Target, the SCP orthologue domain-containing protein from the bacterium Actinokineospora: MSAQAISLPLPTASELVAALHDHLARFAHVVAQPSSISVVTAQEYPVRVRLRGGTLAQTCAELLTWFESIEDGKTLVRRSPDGGTLILELRGHTADDVRVIVNGGLQWSLGWFPSLRAGQSTALGSALLSALAADPWEPDTTFPAAVINLSATGGDGR

Starting design, a 94-residue minibinder: QSFRFDDAKDRLERAELARALGVDPDRLAAEASDSEAEFDGEQYPAVRLRVTFTDDGGDYDFYIYALLSDDGERFLRFEFPLDAFEVLAELIRR

Structure prediction before any mutation:
Amino acid sequence: MSAQAISLPLPTASELVAALHDHLARFAHVVAQPSSISVVTAQEYPVRVRLRGGTLAQTCAELLTWFESIEDGKTLVRRSPDGGTLILELRGHTADDVRVIVNGGLQWSLGWFPSLRAGQSTALGSALLSALAADPWEPDTTFPAAVINLSATGGDGR
Amino acid sequence: QSFRFDDAKDRLERAELARALGVDPDRLAAEASDSEAEFDGEQYPAVRLRVTFTDDGGDYDFYIYALLSDDGERFLRFEFPLDAFEVLAELIRR
Repeated sequence: MSAQAISLPLPTASELVAALHDHLARFAHVVAQPSSISVVTAQEYPVRVRLRGGTLAQTCAELLTWFESIEDGKTLVRRSPDGGTLILELRGHTADDVRVIVNGGLQWSLGWFPSLRAGQSTALGSALLSALAADPWEPDTTFPAAVINLSATGGDGR
Repeated sequence: QSFRFDDAKDRLERAELARALGVDPDRLAAEASDSEAEFDGEQYPAVRLRVTFTDDGGDYDFYIYALLSDDGERFLRFEFPLDAFEVLAELIRR
């Protein structure tokens, strides 16, 4: 047997849509309803599911529902290359071997994950994901008085 | 640029959109406008496509987003709001 004897074509966009729709139907009572679906043929992860989210707790809770439906799921948190977005993400595949990314984004200025640099990602354990989903807290946004005074002086205190 | 969406709607864009989506071109009308689409937490230039058609199932009117290649010649990615995704999946099954 040779590799040339087994050559499977890449899924078309319509095949990927149909497969994800079947997954959504199968798990309709489990998964949070997504905001949108994205399809890119000829990619390692050709299907992407955007969560509705809105807060860190909601995004984590929604990601957990999708984790229940996805095989070999791995969860991570990452910061966008420009640094302005925190992204919570699940990667895995459906039972029909469609590779899927499920994610939701938040504005970074929330103060969570303080060691996470722009463009960096790190694994997000399911225990922490569950804790974040259950504990809806707001980050501090108060500016220090010293920072404000530096901005007011225009760069020279004399 | 021979394949920008403003040009494409003048040149059988319906057939090309239908082929990319895997649906019958005779069942689609599409109008394009410039837009932006978020992907992986970043904004990209995109074309917003308003897709309209009518059949025995009713009237359909929804938006999808298409990310273009750097030279504007190819569609790279389609993003479907959930309601548009549900319509598209039904069309594929018919």

The site combines a target strand, S35 to V40, with a neighbouring helix. Binder strand 4 pairs with that strand through the backbones of F78 and F80. Binder helix 3 lies along the target helix, placing F85 among target V17, L20, H21, L24 and I37. Around this core, binder E38, D40 and E79 form salt bridges with target arginines, and binder R93 with target D22.

All structures and outcomes here are computed, so each verdict is a prediction and none is a measurement. Each design is made from, and compared with, the best so far, called the incumbent.

## Design 1: F78Y

F78Y pushes predicted binding upward. On binder strand 4, the tyrosine keeps a backbone hydrogen bond to target S38 but loses the backbone pairing with target V39. It preserves the aromatic ring and adds a hydroxyl with no evident partner, so the contacts do not explain the gain. This design becomes the incumbent.

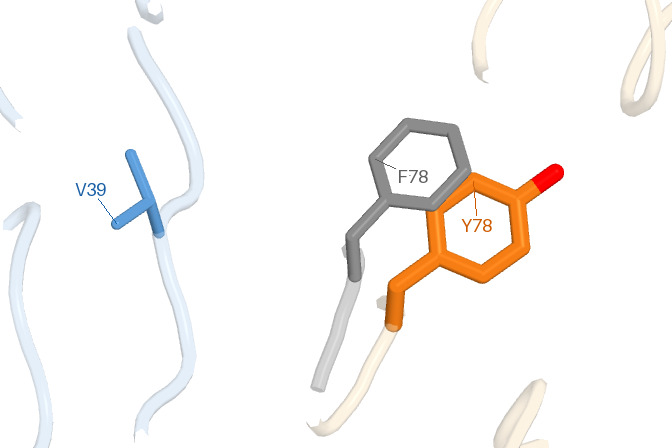
F78Y beside target V39, with the old side chain in gray, the new one in orange and target residues in blue. These views use one predicted model apiece and draw its polar contacts as dashes; the text follows the consensus of the predictions, so the two can differ.

## Design 2: L21A, A37T, L76S

Placed in the incumbent, L21A, A37T and L76S shift modelled binding unfavorably. Binder positions 21 (helix 1) and 37 (strand 1) make no lasting target contact before or after. On strand 4, S76 only grazes target V40, and elsewhere binder E86 loses its hydrogen bond to target H21. The decline cannot be assigned to one substitution, and none is kept.

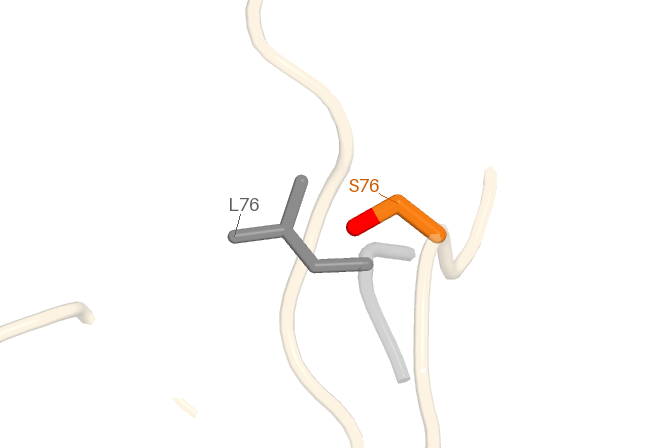
L76S, with no target residue near enough to be drawn.

## Design 3: E42V, E79D, R93A

Incorporating E42V, E79D and R93A is expected to leave affinity about the same. Binder position 42 stays at the fringe of the interface. The shorter D79 keeps the hydrogen bond to target S36 and rests against target S38, but gives up the salt bridge to target R50. A93 loses the arginine's bonds to target H21 and D22. These salt bridges may contribute little, as is common for exposed ion pairs, although offsetting effects are possible. The incumbent stands.

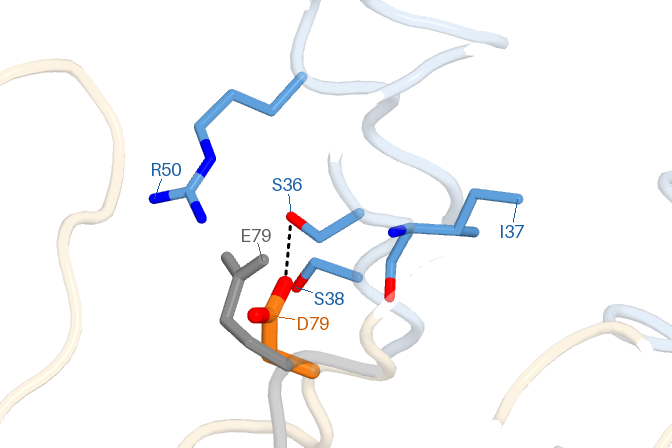
E79D with target S36, I37, S38 and R50.

## Design 4: L76S

The L76S variant is predicted to be a weaker binder than the incumbent. The leucine has no stable target contact, and the serine merely brushes target V39, V40 and T41. Binder Y78 regains its backbone pairing with target V39, but on helix 3, E86 loses its bond to target H21 and L88 comes away from target V17. Serine alone may shift the pose at the helix's expense, and it is not adopted.

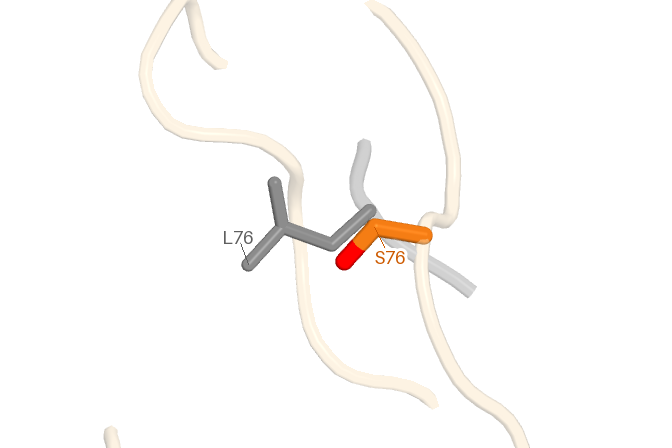
L76S, with the old binder overlaid on the new pose and no target residue close enough to draw.

## Design 5: R74L, L76S

In the models, R74L with L76S appears to boost binding. S76 now hydrogen-bonds to target T41, including a backbone-to-backbone bond that extends the strand pairing. Binder Y78 pairs with target V39 and packs against it and target A13. These gains come with the loss of hydrogen bonds from binder Y78, L82 and E86 to target S38, S35 and H21, respectively.

Since L76S alone is unfavorable in the same incumbent, adding R74L makes the difference, although position 74 has no persistent target contact with either residue. The leucine may help strand 4 settle against the target, but its effect without S76 is untested. Both substitutions are carried forward.

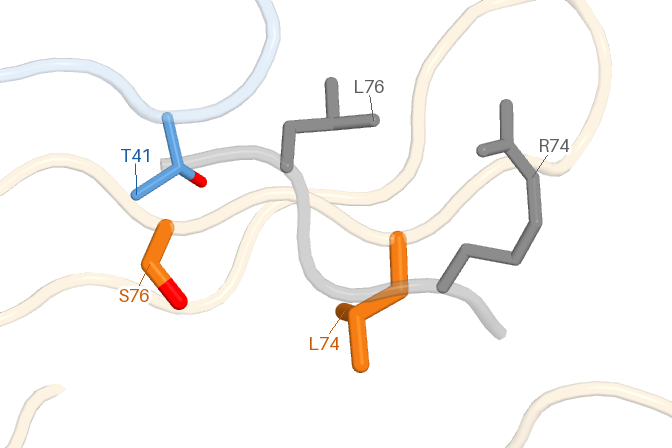
L76S and R74L with target T41, the old binder overlaid on the new pose.

## Design 6: F85L, A89V

F85L with A89V is a large loss for predicted binding. In the incumbent, F85 of helix 3 fills the largely hydrophobic patch of target V17, L20, H21, L24 and I37, and binder A89 sits against target H21. The variant cannot be placed reliably on the target, so its contacts are unknown. Leucine may underfill the patch, or the branched valine may crowd the histidine. Both are discarded.

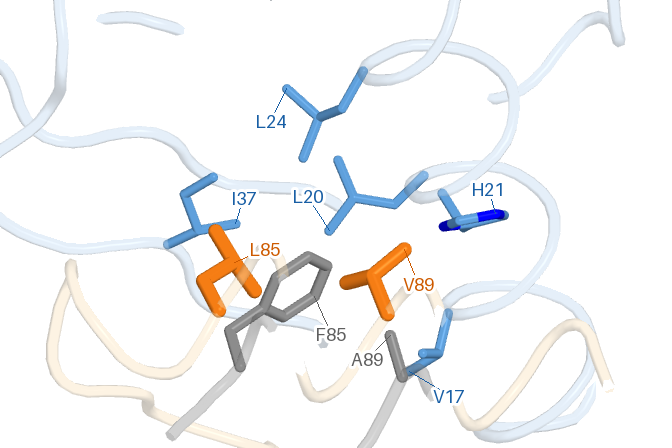
F85L and A89V with target V17, L20, H21, L24 and I37.

## Design 7: F39L, R77K

Together, F39L and R77K move computed binding upward. Binder positions 39 (strand 1) and 77 (strand 4) lie against target V40 both before and after, a contact that leucine and the aliphatic stem of lysine can each supply. Elsewhere, binder E79 loses a hydrogen bond to target S38, and binder F80 its packing on target V39. The contacts offer no clear reason for the improvement. The pair joins the incumbent.

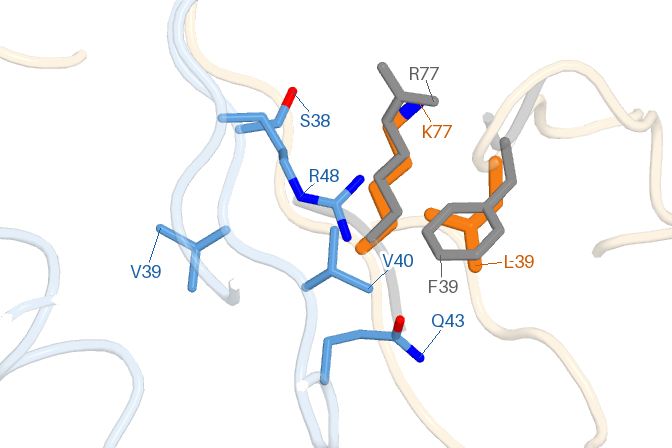
R77K and F39L with target S38, V39, V40, Q43 and R48.

## Design 8: A89I, E90Q

In the incumbent background, A89I and E90Q shift predicted binding unfavorably. I89 reaches target V17 as well as H21, whereas Q90 loses the glutamate's contact with target H21. Binder R93 gains a hydrogen bond to the backbone of target A18, but binder F85 parts from target L20 and binder I92 from target V17. The bulkier isoleucine may wedge the helices apart, though Q90 could also contribute. Neither is retained.

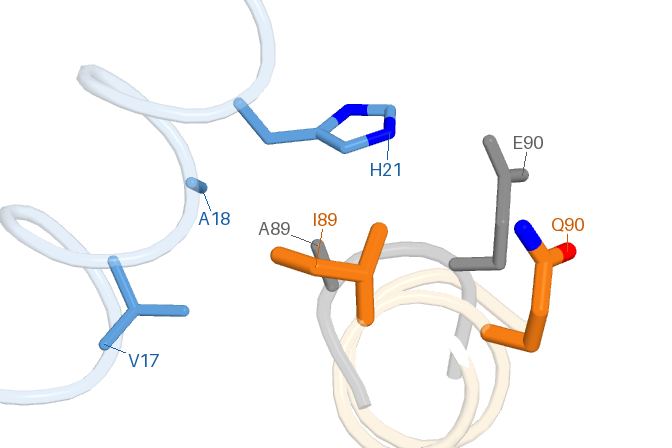
A89I and E90Q with target V17, A18 and H21.

## Design 9: E90D

Introducing E90D is not expected to alter affinity appreciably. The aspartate keeps the charge but, being shorter, scarcely reaches target H21, against which the glutamate packs. Binder R93 also loses its hydrogen bond to that histidine. These contacts seem to matter little, and the incumbent keeps E90.

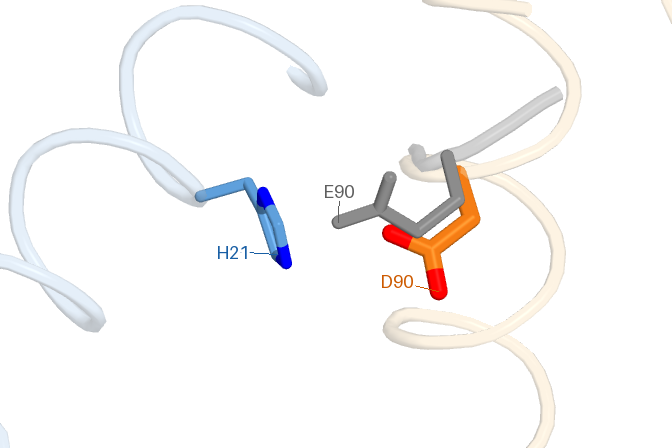
E90D beside target H21.

## Design 10: D40Y, S76E, E86T

The variant carrying D40Y, S76E and E86T is modelled as the weaker binder. In a binder loop, Y40 trades the salt bridge with target R48 for packing and a hydrogen bond at target Q43. E76 retains the backbone pairing with target T41 but not the serine's additional bond, and binder F75 leaves target V40. Position 86 remains marginal to target H21, which gains a hydrogen bond from binder E90. The lost charge pair or the looser hold near target T41 could be responsible. The incumbent is unchanged.

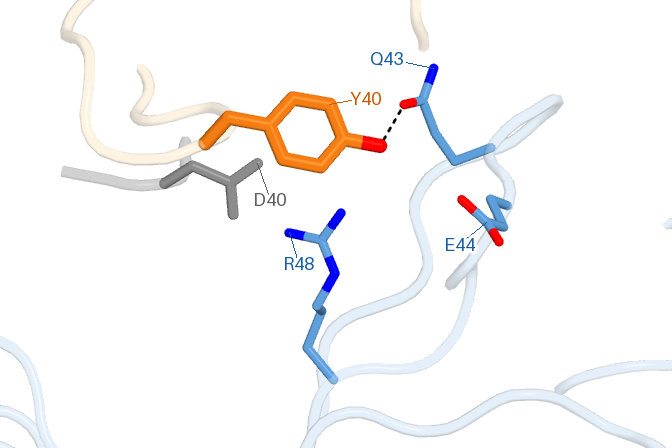
D40Y with target Q43, E44 and R48.

## Design 11: R93K

By prediction, R93K appears to be neutral. Near the end of binder helix 3, lysine reproduces the arginine's hydrogen bond to target H21 and salt bridge to target D22, and also packs against target A18 and H21. Together with the alanine in design 3, this suggests a tolerant position. R93 stays.

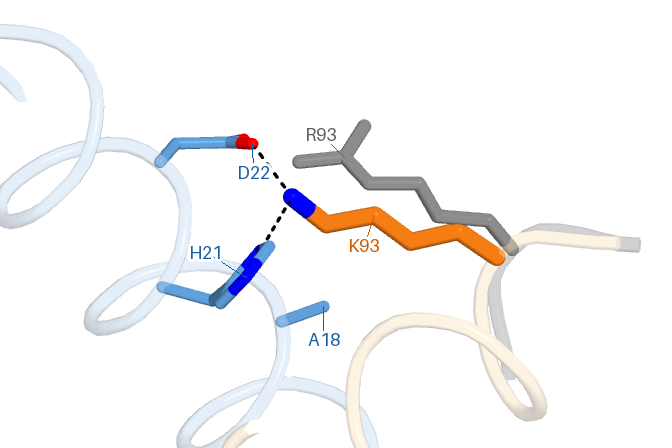
R93K with target A18, H21 and D22.

## Design 12: A20N, D40W, F85Y

The combination of A20N, D40W and F85Y is a large loss for computed binding, and it yields no dependable model of the complex. In the incumbent, binder A20 grazes target A13 and S14, binder D40 pairs with target R48, and F85 occupies the hydrophobic patch. Tryptophan removes the charge pair, while tyrosine would bring a hydroxyl into mostly nonpolar surroundings. Both designs that replace F85 lose their pose, which implicates that position without isolating it. All three substitutions are dropped.

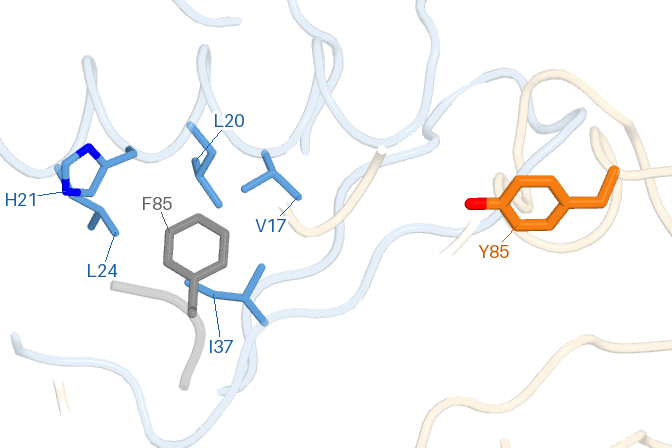
F85Y with target V17, L20, H21, L24 and I37, the variant overlaid on the earlier design's pose.

## Design 13: A18I, L21A, D61S

A18I, L21A and D61S push predicted binding upward. None of the new residues, at positions 18 and 21 of binder helix 1 and 61 of strand 3, holds a contact with the target, and the slight touch of binder L21 on target A13 and S14 disappears. Helix 1 nevertheless engages more closely. Binder E13 packs against target T12 and hydrogen-bonds to the backbone of target A13, and binder L17 meets target S14, although binder F75 loses target V40. Repacking within the binder may reposition the helix. The three are carried forward together.

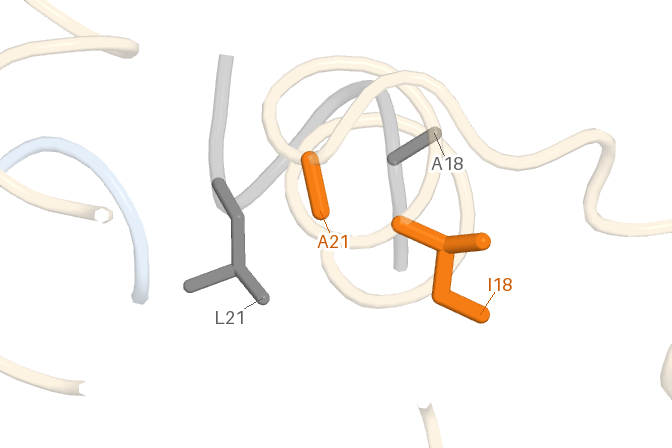
L21A and A18I, with the old binder overlaid on the new pose and no target residue within drawing range.

## Design 14: A20Q, E73R

Added to the incumbent, A20Q and E73R shift expected binding unfavorably. On binder helix 1, Q20 reaches target S14, which the alanine does not, while position 73 on strand 4 stays out of contact. Binder E16 forms hydrogen bonds to target T12 and S14, but binder E13 loses its hold on target T12 and A13, and binder F75 loses target A42. The helix seems to slide into a less favorable position. Neither substitution is kept.

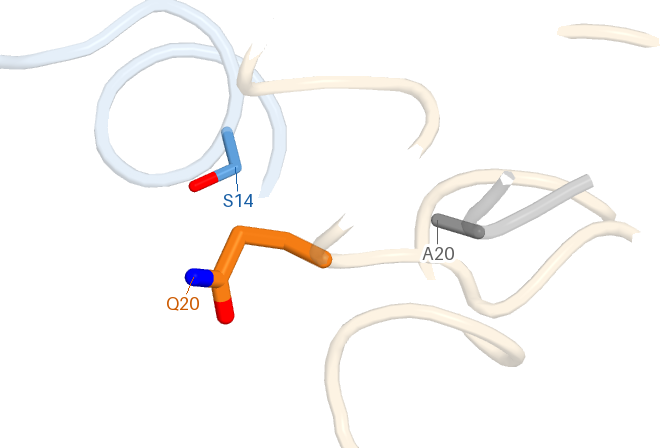
A20Q beside target S14, with the old binder overlaid on the new pose.

## Design 15: E13I, L17E, F80L

Incorporating E13I, L17E and F80L is predicted to reduce affinity sharply. I13 loses the glutamate's contacts with target T12 and A13. E17 takes over the hydrogen bond to the backbone of target A13 but gives up the packing on target S14. On strand 4, L80 keeps the backbone pairing with target I37 and packs against it, yet no longer reaches target V17. Binder E90 also leaves target H21. A smaller residue at 80 plausibly opens a gap in the core, though the helix 1 changes may share the cost. The incumbent remains.

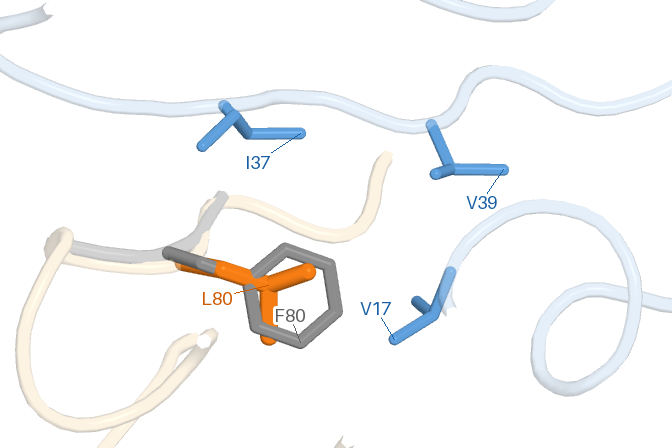
F80L with target V17, I37 and V39.

## The best design and what the target favors

Design 13 is the best overall, with a confidently modelled interface and far better predicted binding than the start. It carries A18I, L21A, F39L, D61S, R74L, L76S, R77K and F78Y.

Final sequence: QSFRFDDAKDRLERAELIRAAGVDPDRLAAEASDSEAELDGEQYPAVRLRVTFTDDGGDYSFYIYALLSDDGELFSKYEFPLDAFEVLAELIRR

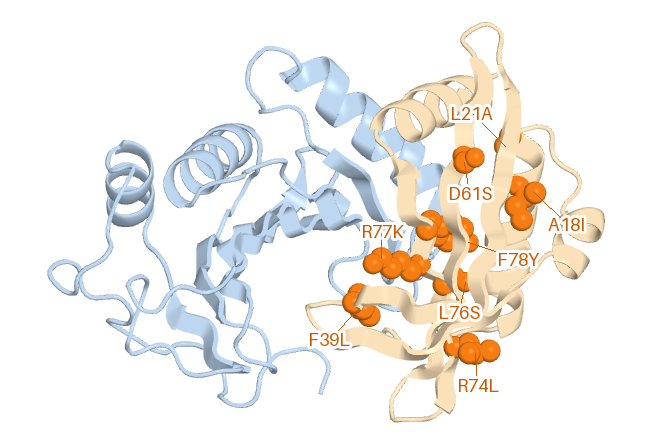
The final complex, with the target in pale blue, the binder in pale orange and side chains that differ from the start as orange spheres.

The predictions favor a binder strand that pairs with target I37, V39 and T41 through positions 80, 78 and 76. Tyrosine suits 78, and serine suits 76 when accompanied by L74. Leucine at 39 and lysine at 77 together cover target V40. The hydrophobic core is best served, among the designs tried, by phenylalanine at 85 in the patch around target L20, phenylalanine at 80 against target V17, and a small alanine at 89 against target H21.

At the edges, the favored arrangement has binder E13 and L17 against target T12 to S14, and binder D40 opposite target R48. Positions 79, 90 and 93 appear more forgiving. The changes to avoid, mostly inferred from combined substitutions, are replacing F80 or F85, enlarging A89 or A20, putting an aromatic residue at 40, and introducing S76 on its own.